The target is the Activator of Hsp90 ATPase homolog 1-like protein from Olivibacter.

Target sequence: MKRRGKLSLINRTVYDWIKTSQKNDHMARWQFPEIIPAKSSVEVFIEWKKNENICLLGDNFINYVLFGSRDRSFQIKTSSFDFCDLEIHFLNLKTSRHPVGSVLSLGWTKSDMTEFTLSGTADEFEVKSPIH

Starting minibinder: MKIDERFADKNEAELDKIMKKLVKSLSDEELERLAEVSAMLKEPVRRYVKENGGSQADYNKLMLSAYVEELEK

Predicted starting complex, target first:
């Protein structure tokens, strides 16, 4: 199981992503920028704590709101059911493949670099994965 | 693949609480057993759920069912 690595967050929307809340119960590294500007990207380093229930302990998340989008939002969360995995929760946001309230596994254990790309405007958002 | 009746009527929030409580009660050896179950089953179970039009809650129920089955051996 991959316990650490890079997460690329690629904002191809017209909205700044503003961090609204974050929780770190059991991560050694869980630091996210306050703002991810429209049309920009960042790399974030993620690491679970060593020897603590193999990546399943605690409630580790970060919430972003798309500023100016009438409270469209998503959450990045560690999986509670898959060992050492990350999920996107589409809180108040949908794409063609992912309705509001749905969850996307990022497949963290399959790649040295995992990425999440969101593009679009208003109610026409899309997720893109360049690796597949 | 079969959902344990204990979880059939649970929503995602309830399943999350059940899983976290379970994990906190387990030894390192028991967690290693669940990690092996996860490694073996997560791809087949995700494929099954997708093919049957299931939700994330359905995936969580199936995985939790497999975990408790392993622990109750």
């Amino acid at each position: 199981m991959k316990r650490r690595g890079k997460l690329s967050l690629i904002n191809r929307t017209v909205y700044d992503w503003i961090k609204t809340s974050q929780k770190n119960d059991h991560m050694a590294r869980w630091q996210f920028p306050e703002i991810i500007p429209a049309k920009s990207s960042v790399e974030v380093f993620i690491e679970w704590k060593k020897n603590e229930n193999i990546c399943l302990l605690g409630d580790n998340f970060i919430n972003y709101v798309l500023f100016g989008s009438r409270d469209r939002s998503f959450q990045i969360k560690t999986s509670s059911f898959d060992f050492c995995d990350l999920e996107i929760h589409f809180l108040n946001l949908k794409t063609s493949r992912h309705p509001v309230g749905s969850v996307l596994s990022l497949g963290w254990t399959k790649s040295d670099m995992t990425e999440f790309t969101l593009s679009g405007t208003a109610d026409e958002f899309e997720v893109k994965s360049p690796i597949h | 693949m079969k959902i344990d009746e204990r979880f059939a009527d649970k929503n995602e929030a309830e399943l999350d609480k059940i899983m976290k409580k379970l994990v906190k009660s387990l030894s390192d050896e028991e967690l290693e057993r669940l990690a092996e179950v996860s490694a073996m089953l997560k791809e087949p179970v995700r494929r099954y759920v997708k093919e049957n039009g299931g939700s994330q809650a359905d995936y969580n129920k199936l995985m939790l069912s497999a975990y408790v089955e392993e622990l109750e051996k």

All structures and binding effects described here are inferred by computation, not observed in experiments.

## Round 1: Glu12

For glutamate 12 to serine, in the binder's helix 1, the model expects binding to hold about level. Neither side chain keeps contact with the target, which probably explains the indifference. The starting design remains the incumbent, the best so far and the parent of the next variant.

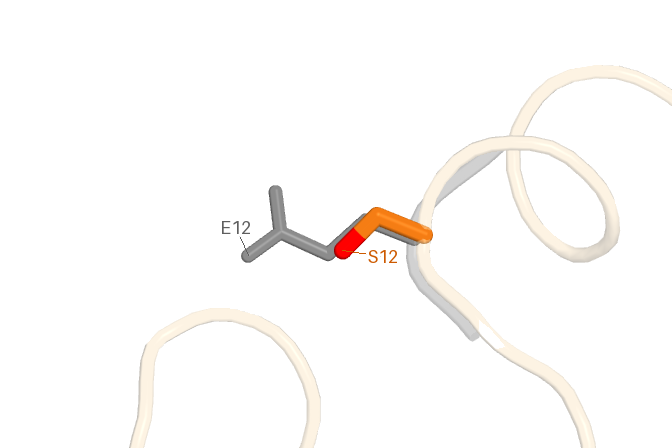
Glutamate 12 to serine, with the old binder laid onto the new pose: old side chains are gray, new ones orange, and target residues, here too distant to draw, blue. Dashes in these pictures mark polar contacts in a single prediction; the text goes by what most predictions agree on, which may be fewer bonds.

## Round 2: Lys42, Glu43, Tyr67

What lysine 42 to asparagine, glutamate 43 to arginine and tyrosine 67 to arginine produce is far weaker predicted binding. In the incumbent, Lys42 in helix 2 hydrogen-bonds to target Thr109, while Tyr67 in helix 3 bonds to the backbone of target Phe81 and rests against Phe83. Binder Glu43 has no regular partner. The variant cannot be placed reliably, so the fate of these contacts is unknown.

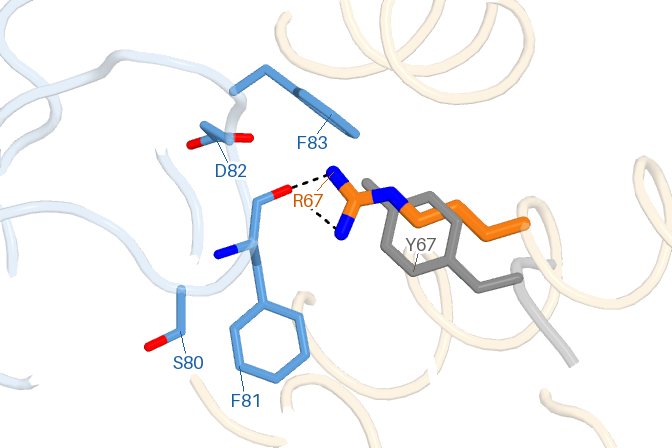
Tyrosine 67 to arginine, with target Ser80 through Phe83.

## Round 3: Asp16, Leu31, Asn60

Changing aspartate 16 to isoleucine, leucine 31 to threonine and asparagine 60 to tryptophan is predicted to reduce affinity relative to the incumbent. Position 16 trades its hydrogen bond to target Ser80 for packing against Phe81, which position 60 touches before and after. The shorter Thr31 only grazes target Asn53, where leucine sits snugly. The new nonpolar contact apparently fails to repay these losses.

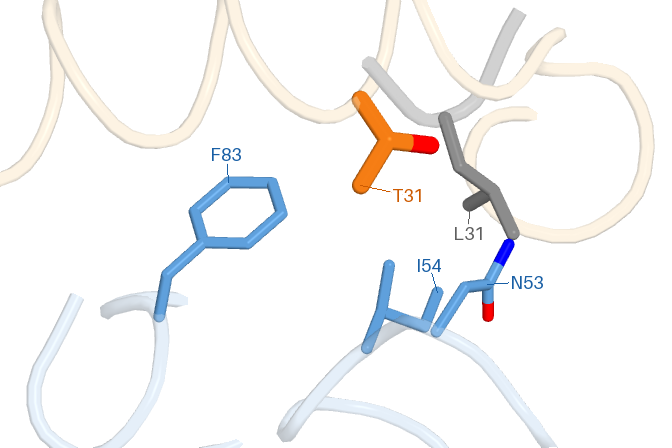
Leucine 31 to threonine, with target Asn53, Ile54 and Phe83.

## Round 4: Met19, Leu31, Ala35

With methionine 19 to phenylalanine, leucine 31 to asparagine and alanine 35 to glycine, the modeled grip loosens sharply. The original residues lie against target Phe81, Asn53, and Met1 with Phe83, respectively. No dependable complex emerges, so crowding by the rigid ring, lost nonpolar surface and a helix softened by glycine remain conjectures.

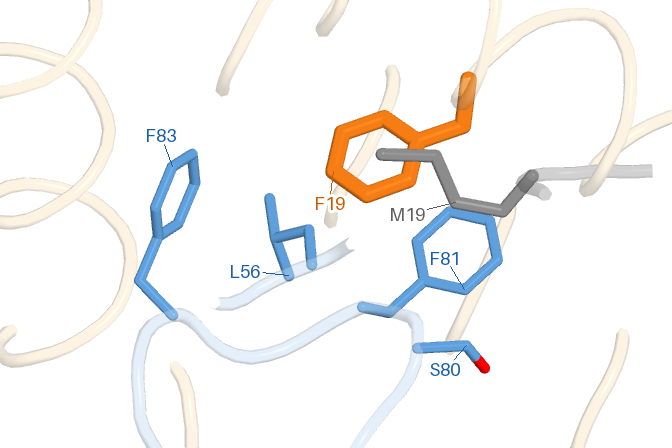
Methionine 19 to phenylalanine, with target Leu56, Phe81 and Phe83.

## Round 5: Asp16, Arg46, Tyr67

The variant with aspartate 16 to glutamate, arginine 46 to tyrosine and tyrosine 67 to arginine is computed to bind less strongly than the incumbent. Glu16 preserves the bond to target Ser80. Position 46 gives up its salt bridge with target Asp82 and lies against Val100, Ile131 and His132. Arg67 takes over the bridge and keeps the backbone bond to target Phe81, but leaves Phe83. The binder also shifts, suggesting that a charge supplied from another helix is no simple substitute.

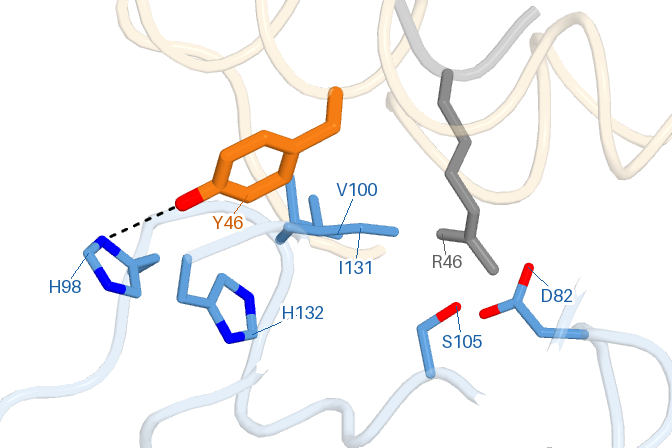
Arginine 46 to tyrosine, with target Asp82, Val100, Ile131 and His132.

## Round 6: Val23, Glu32, Tyr59

Modeling suggests that valine 23 to proline, glutamate 32 to histidine and tyrosine 59 to valine greatly loosen binding. The incumbent's Val23 nestles against target Leu56 and Leu57, its Tyr59 hydrogen-bonds to target Asp82, and its Glu32 makes no lasting contact. The variant's placement is uncertain, but proline may disrupt helix 1, and valine has no hydroxyl to offer the aspartate.

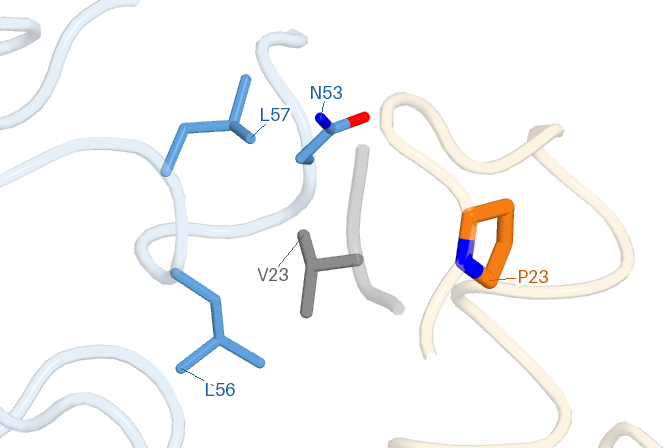
Valine 23 to proline, laid onto the earlier pose, with target Asn53, Leu56 and Leu57.

## Round 7: Gln56

For glutamine 56 to histidine, in helix 3, the model expects binding to rise. Both residues lean on target Val103, though the compact ring may fit it better. Elsewhere, binder Lys20 gains contact with target Gly58 and a hydrogen bond to Ser80, and binder Arg46 bonds to target Ser105, so the benefit may be partly indirect. This variant becomes the incumbent.

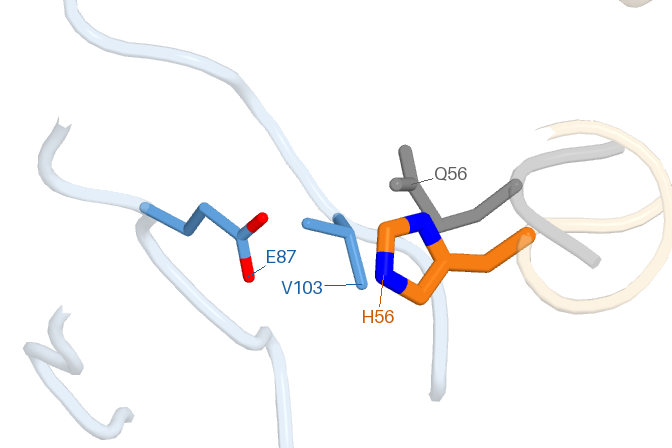
Glutamine 56 to histidine, with target Glu87 and Val103.

## Round 8: Lys20

What lysine 20 to glutamate produces is weaker predicted binding. From helix 1, the lysine stretches along target Leu57 and Gly58, hydrogen-bonding to the Gly58 backbone and to Ser80. Glutamate, shorter and unable to donate these bonds, disengages. The neighboring bond from binder Asp16 to target Ser80 also disappears.

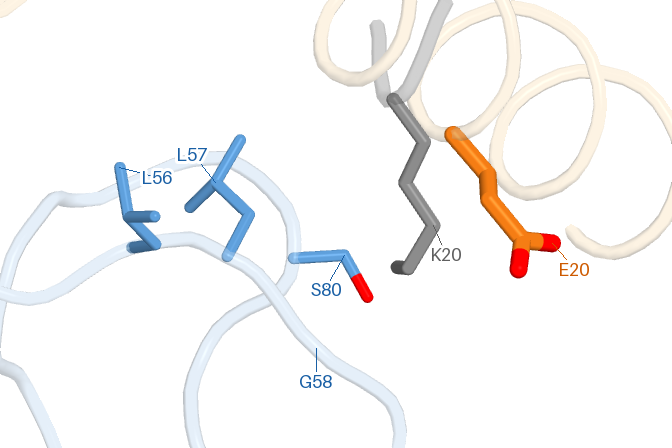
Lysine 20 to glutamate, with target Leu57, Gly58 and Ser80.

## Round 9: Val23, Ser38, Glu43

Together, valine 23 to lysine, serine 38 to glycine and glutamate 43 to histidine are predicted to reduce affinity severely. Lys23 bonds to the backbone of target Leu56 and Ser80 but surrenders valine's packing against Asn53 and Leu57. Gly38 loses serine's contact with target Phe83, while position 43 sheds only glancing contacts. New hydrogen bonds seem a poor exchange for close packing here.

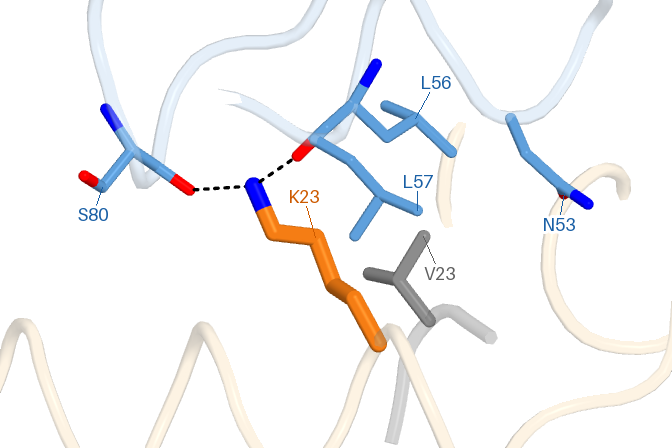
Valine 23 to lysine, with target Asn53, Leu56, Leu57 and Ser80.

## Round 10: Leu31, Leu34, Arg46

With leucine 31 to isoleucine, leucine 34 to glycine and arginine 46 to tyrosine, all in helix 2, the computed grip loosens greatly. Ile31 adds contact with target Phe83, but Gly34 leaves little of leucine's hold on that ring. Tyr46 meets target His132 in place of arginine's bonds to Asp82 and Ser105. Either loss could contribute, as could a less stable helix.

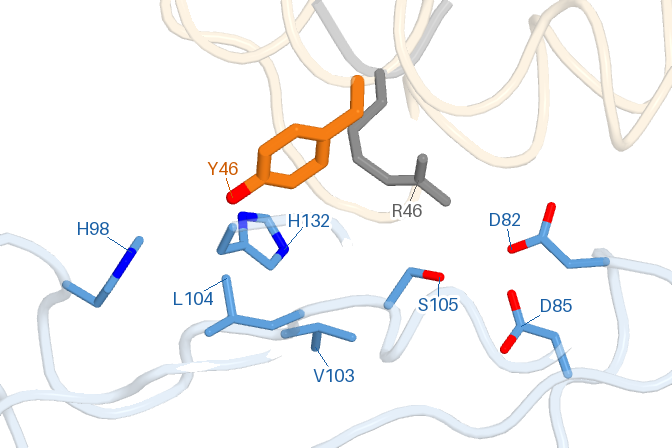
Arginine 46 to tyrosine, with target Asp82, Ser105 and His132.

## Round 11: His56

The histidine 56 to tyrosine variant is expected to bind less strongly than the incumbent. Tyrosine retains target Val103 and adds packing and a hydrogen bond with Glu87. Yet binder Lys20 loses its packing against target Gly58 and its bond to Ser80, and binder Ala35 leaves target Met1. The longer side chain may gain locally at the expense of the overall fit.

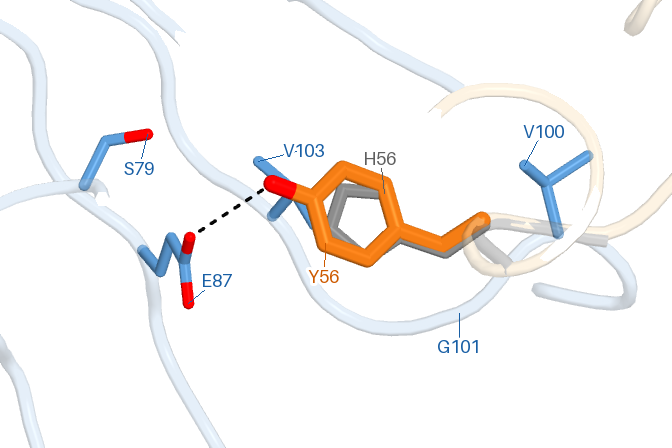
Histidine 56 to tyrosine, with the old binder laid onto the new pose, beside target Glu87 and Val103.

## Round 12: Leu15, Met19, Arg46

Modeling suggests that leucine 15 to lysine, methionine 19 to alanine and arginine 46 to glutamate loosen binding drastically. In the incumbent, Met19 covers target Phe81, Leu15 brushes it, and Arg46 pairs with target Asp82. No trustworthy arrangement is found for the variant. Plausibly, it both uncovers the ring and sets one carboxylate against another.

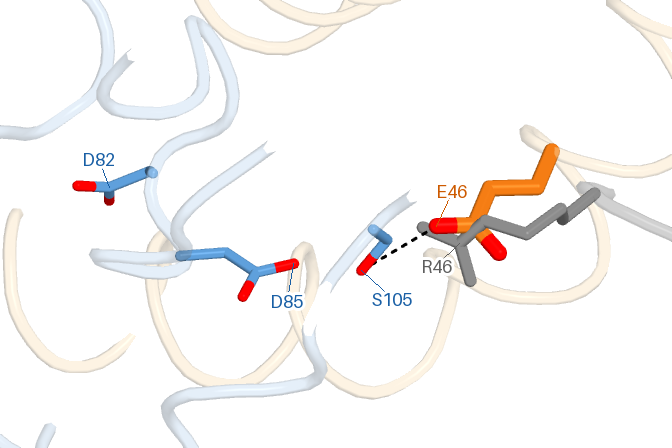
Arginine 46 to glutamate, with target Asp82, Asp85 and Ser105.

## Round 13: His56

For histidine 56 to methionine, the model expects binding to fall steeply. Like tyrosine, methionine touches target Glu87 as well as Val103, and the same contacts of binder Lys20 and Ala35 vanish. A new salt bridge from binder Lys42 to target Asp85 does not compensate. Extra reach may again unsettle the fit, although the contacts do not explain the larger penalty.

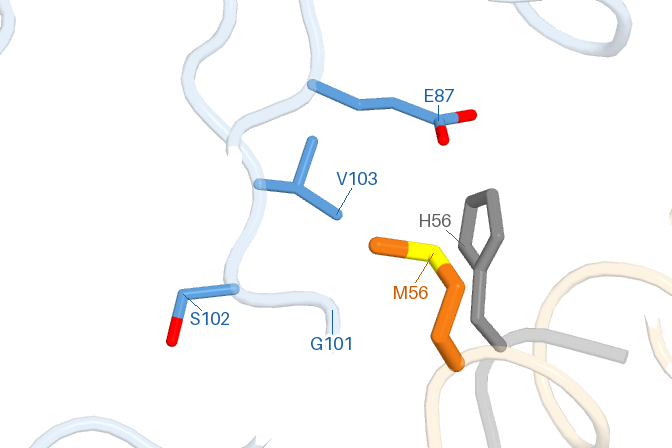
Histidine 56 to methionine, with target Glu87 and Val103.

## Round 14: Lys20

What lysine 20 to isoleucine produces is much weaker computed binding. Isoleucine merely skims target Leu57 and cannot reproduce the hydrogen bonds to Gly58 and Ser80. Binder Asp16 and Arg46 also lose their bonds to target Ser80 and Ser105. Since acidic and nonpolar replacements both fare poorly, lysine's long reach and charged amine probably matter.

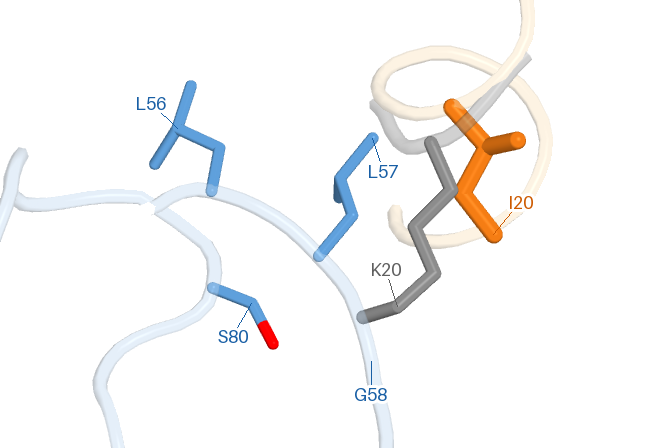
Lysine 20 to isoleucine, with target Leu57, Gly58 and Ser80.

## Round 15: Lys20, Leu31, Ala35

Compared with the incumbent, lysine 20 to methionine, leucine 31 to phenylalanine and alanine 35 to phenylalanine are predicted to reduce affinity greatly. The rings broaden helix 2's footprint, Phe31 adding target Met1 and Phe83, and Phe35 adding target Cys84. Met20, however, scarcely reaches target Leu57 and forms none of lysine's hydrogen bonds. That echoes the single mutations at position 20, though the rings may carry their own cost.

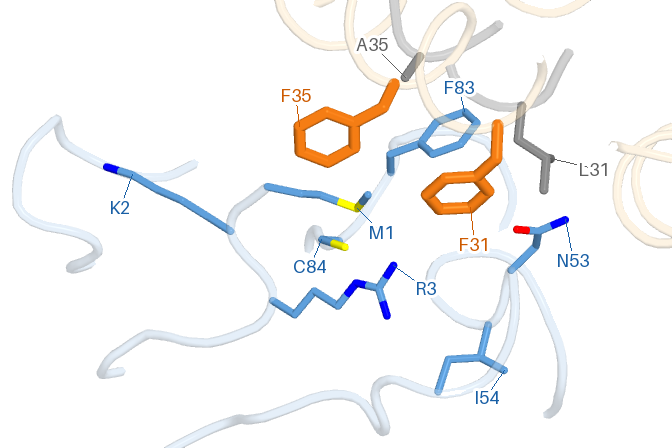
Leucine 31 and alanine 35 to phenylalanine, with target Met1, Asn53, Phe83 and Cys84.

## Round 16: Lys42, Tyr59, Asn60

With lysine 42 to tyrosine, tyrosine 59 to alanine and asparagine 60 to glycine, the predicted grip loosens sharply. Tyr42 exchanges a bond to target Thr109 for bonds to Asp85 and the Gly107 backbone. In helix 3, Ala59 abandons target Asp82, Gly60 nearly leaves target Phe81, and binder Leu64 loses that ring too. Stripping this helix apparently outweighs the gains on helix 2.

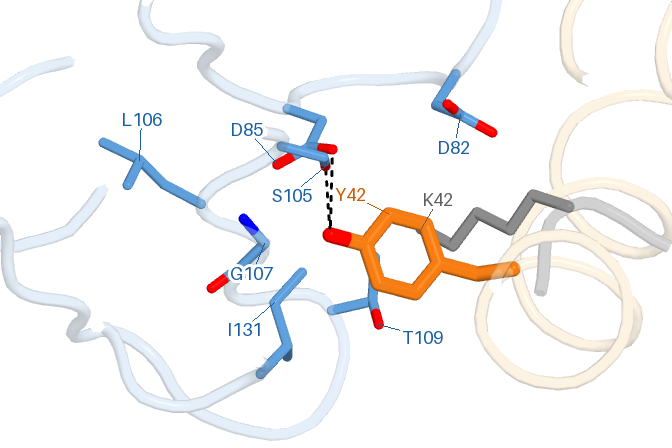
Lysine 42 to tyrosine, with target Asp82, Asp85, Gly107 and Thr109.

## Round 17: Leu15, Ala35, Met63

The variant with leucine 15 to valine, alanine 35 to asparagine and methionine 63 to lysine is computed to bind more strongly than the incumbent. Val15 settles against target Phe81, which leucine only brushes, and Asn35 keeps alanine's contacts with target Met1 and Phe83. Replacing a marginal contact from helix 3, Lys63 lies along target Phe81 and forms a salt bridge with Asp82: a hydrocarbon stem with a positive tip suits a ring beside an acid.

Binder Lys20 exchanges target Gly58 and Ser80 for a salt bridge with Asp59, and binder Lys42 pairs with target Asp85. No mutation can be credited alone, and all three pass into the new incumbent.

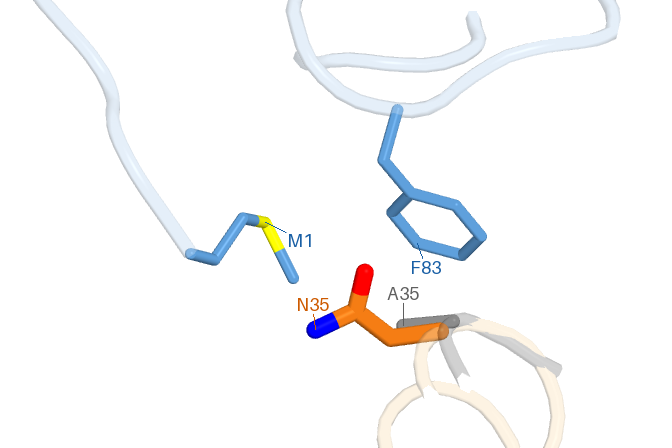
Alanine 35 to asparagine, with target Met1 and Phe83.

## Round 18: Asp16, Lys24, Asn60

The modeled complex suggests that aspartate 16 to asparagine, lysine 24 to arginine and asparagine 60 to leucine greatly loosen binding. Positions 24 and 60 keep their target partners, Leu57 and Phe81. Asn16 loses the bond to target Ser80, perhaps because an amide is a weaker acceptor than a carboxylate, and binder Lys20 loses its bridge to target Asp59.

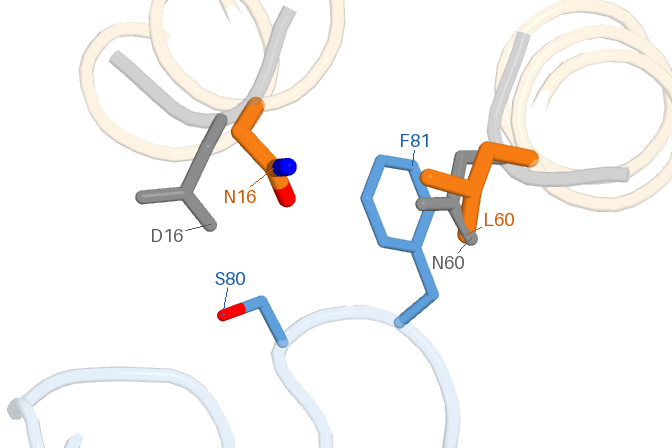
Aspartate 16 to asparagine and asparagine 60 to leucine, with target Ser80 and Phe81.

## Round 19: Lys42, Glu43, His56

For lysine 42 to isoleucine, glutamate 43 to threonine and histidine 56 to tryptophan, the model expects binding to fall steeply. Ile42 forfeits the salt bridge with target Asp85 and most contact with Asp82, while position 43 stays unengaged. Trp56 spans target Val103 and Glu87, as tyrosine and methionine do. Lost charge and added bulk may both contribute.

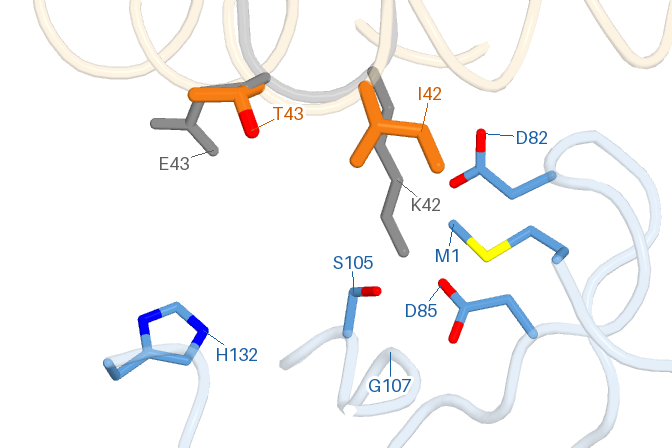
Lysine 42 to isoleucine and glutamate 43 to threonine, with target Asp82 and Asp85.

## What the target asks of a binder

The best design is that of round 17, predicted to bind far better than the start. It carries leucine 15 to valine, alanine 35 to asparagine, glutamine 56 to histidine and methionine 63 to lysine.

Final sequence: MKIDERFADKNEAEVDKIMKKLVKSLSDEELERLNEVSAMLKEPVRRYVKENGGSHADYNKLKLSAYVEELEK

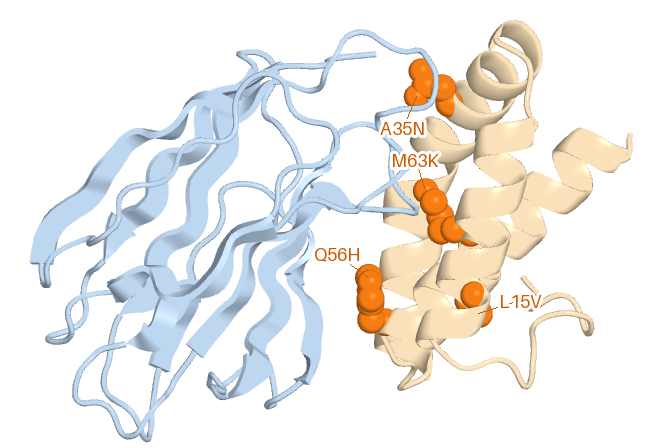
The final complex, with the target pale blue, the binder pale orange and the mutated side chains as orange spheres.

The predictions favor close packing around the target's Phe81 and Phe83. Binder Val15, Met19, Asn60 and Lys63 surround the first ring, and Leu34, Asn35 and Ser38 meet the second. Aliphatic residues at binder positions 23 and 31 extend the cover over target Asn53 and Leu56.

Around this core, they favor positive charges and hydrogen-bond donors facing the target's aspartates: binder Lys20 for Asp59, Lys42 for Asp85, and Tyr59 and Lys63 for Asp82. Binder Asp16, Arg46 and Tyr67 add hydrogen bonds to target Ser80, His132 and the Phe81 backbone, respectively. The clearest preferences, isolated by single mutations, are lysine at 20 and histidine at 56, against target Val103.

The predictions disfavor replacing that lysine or lengthening residue 56 toward target Glu87. Less directly, combined mutations argue against glycine or proline in the contacting helices and against removing the positive charges at 42 and 46. Added contacts seldom help predicted binding when established ones are lost along the way.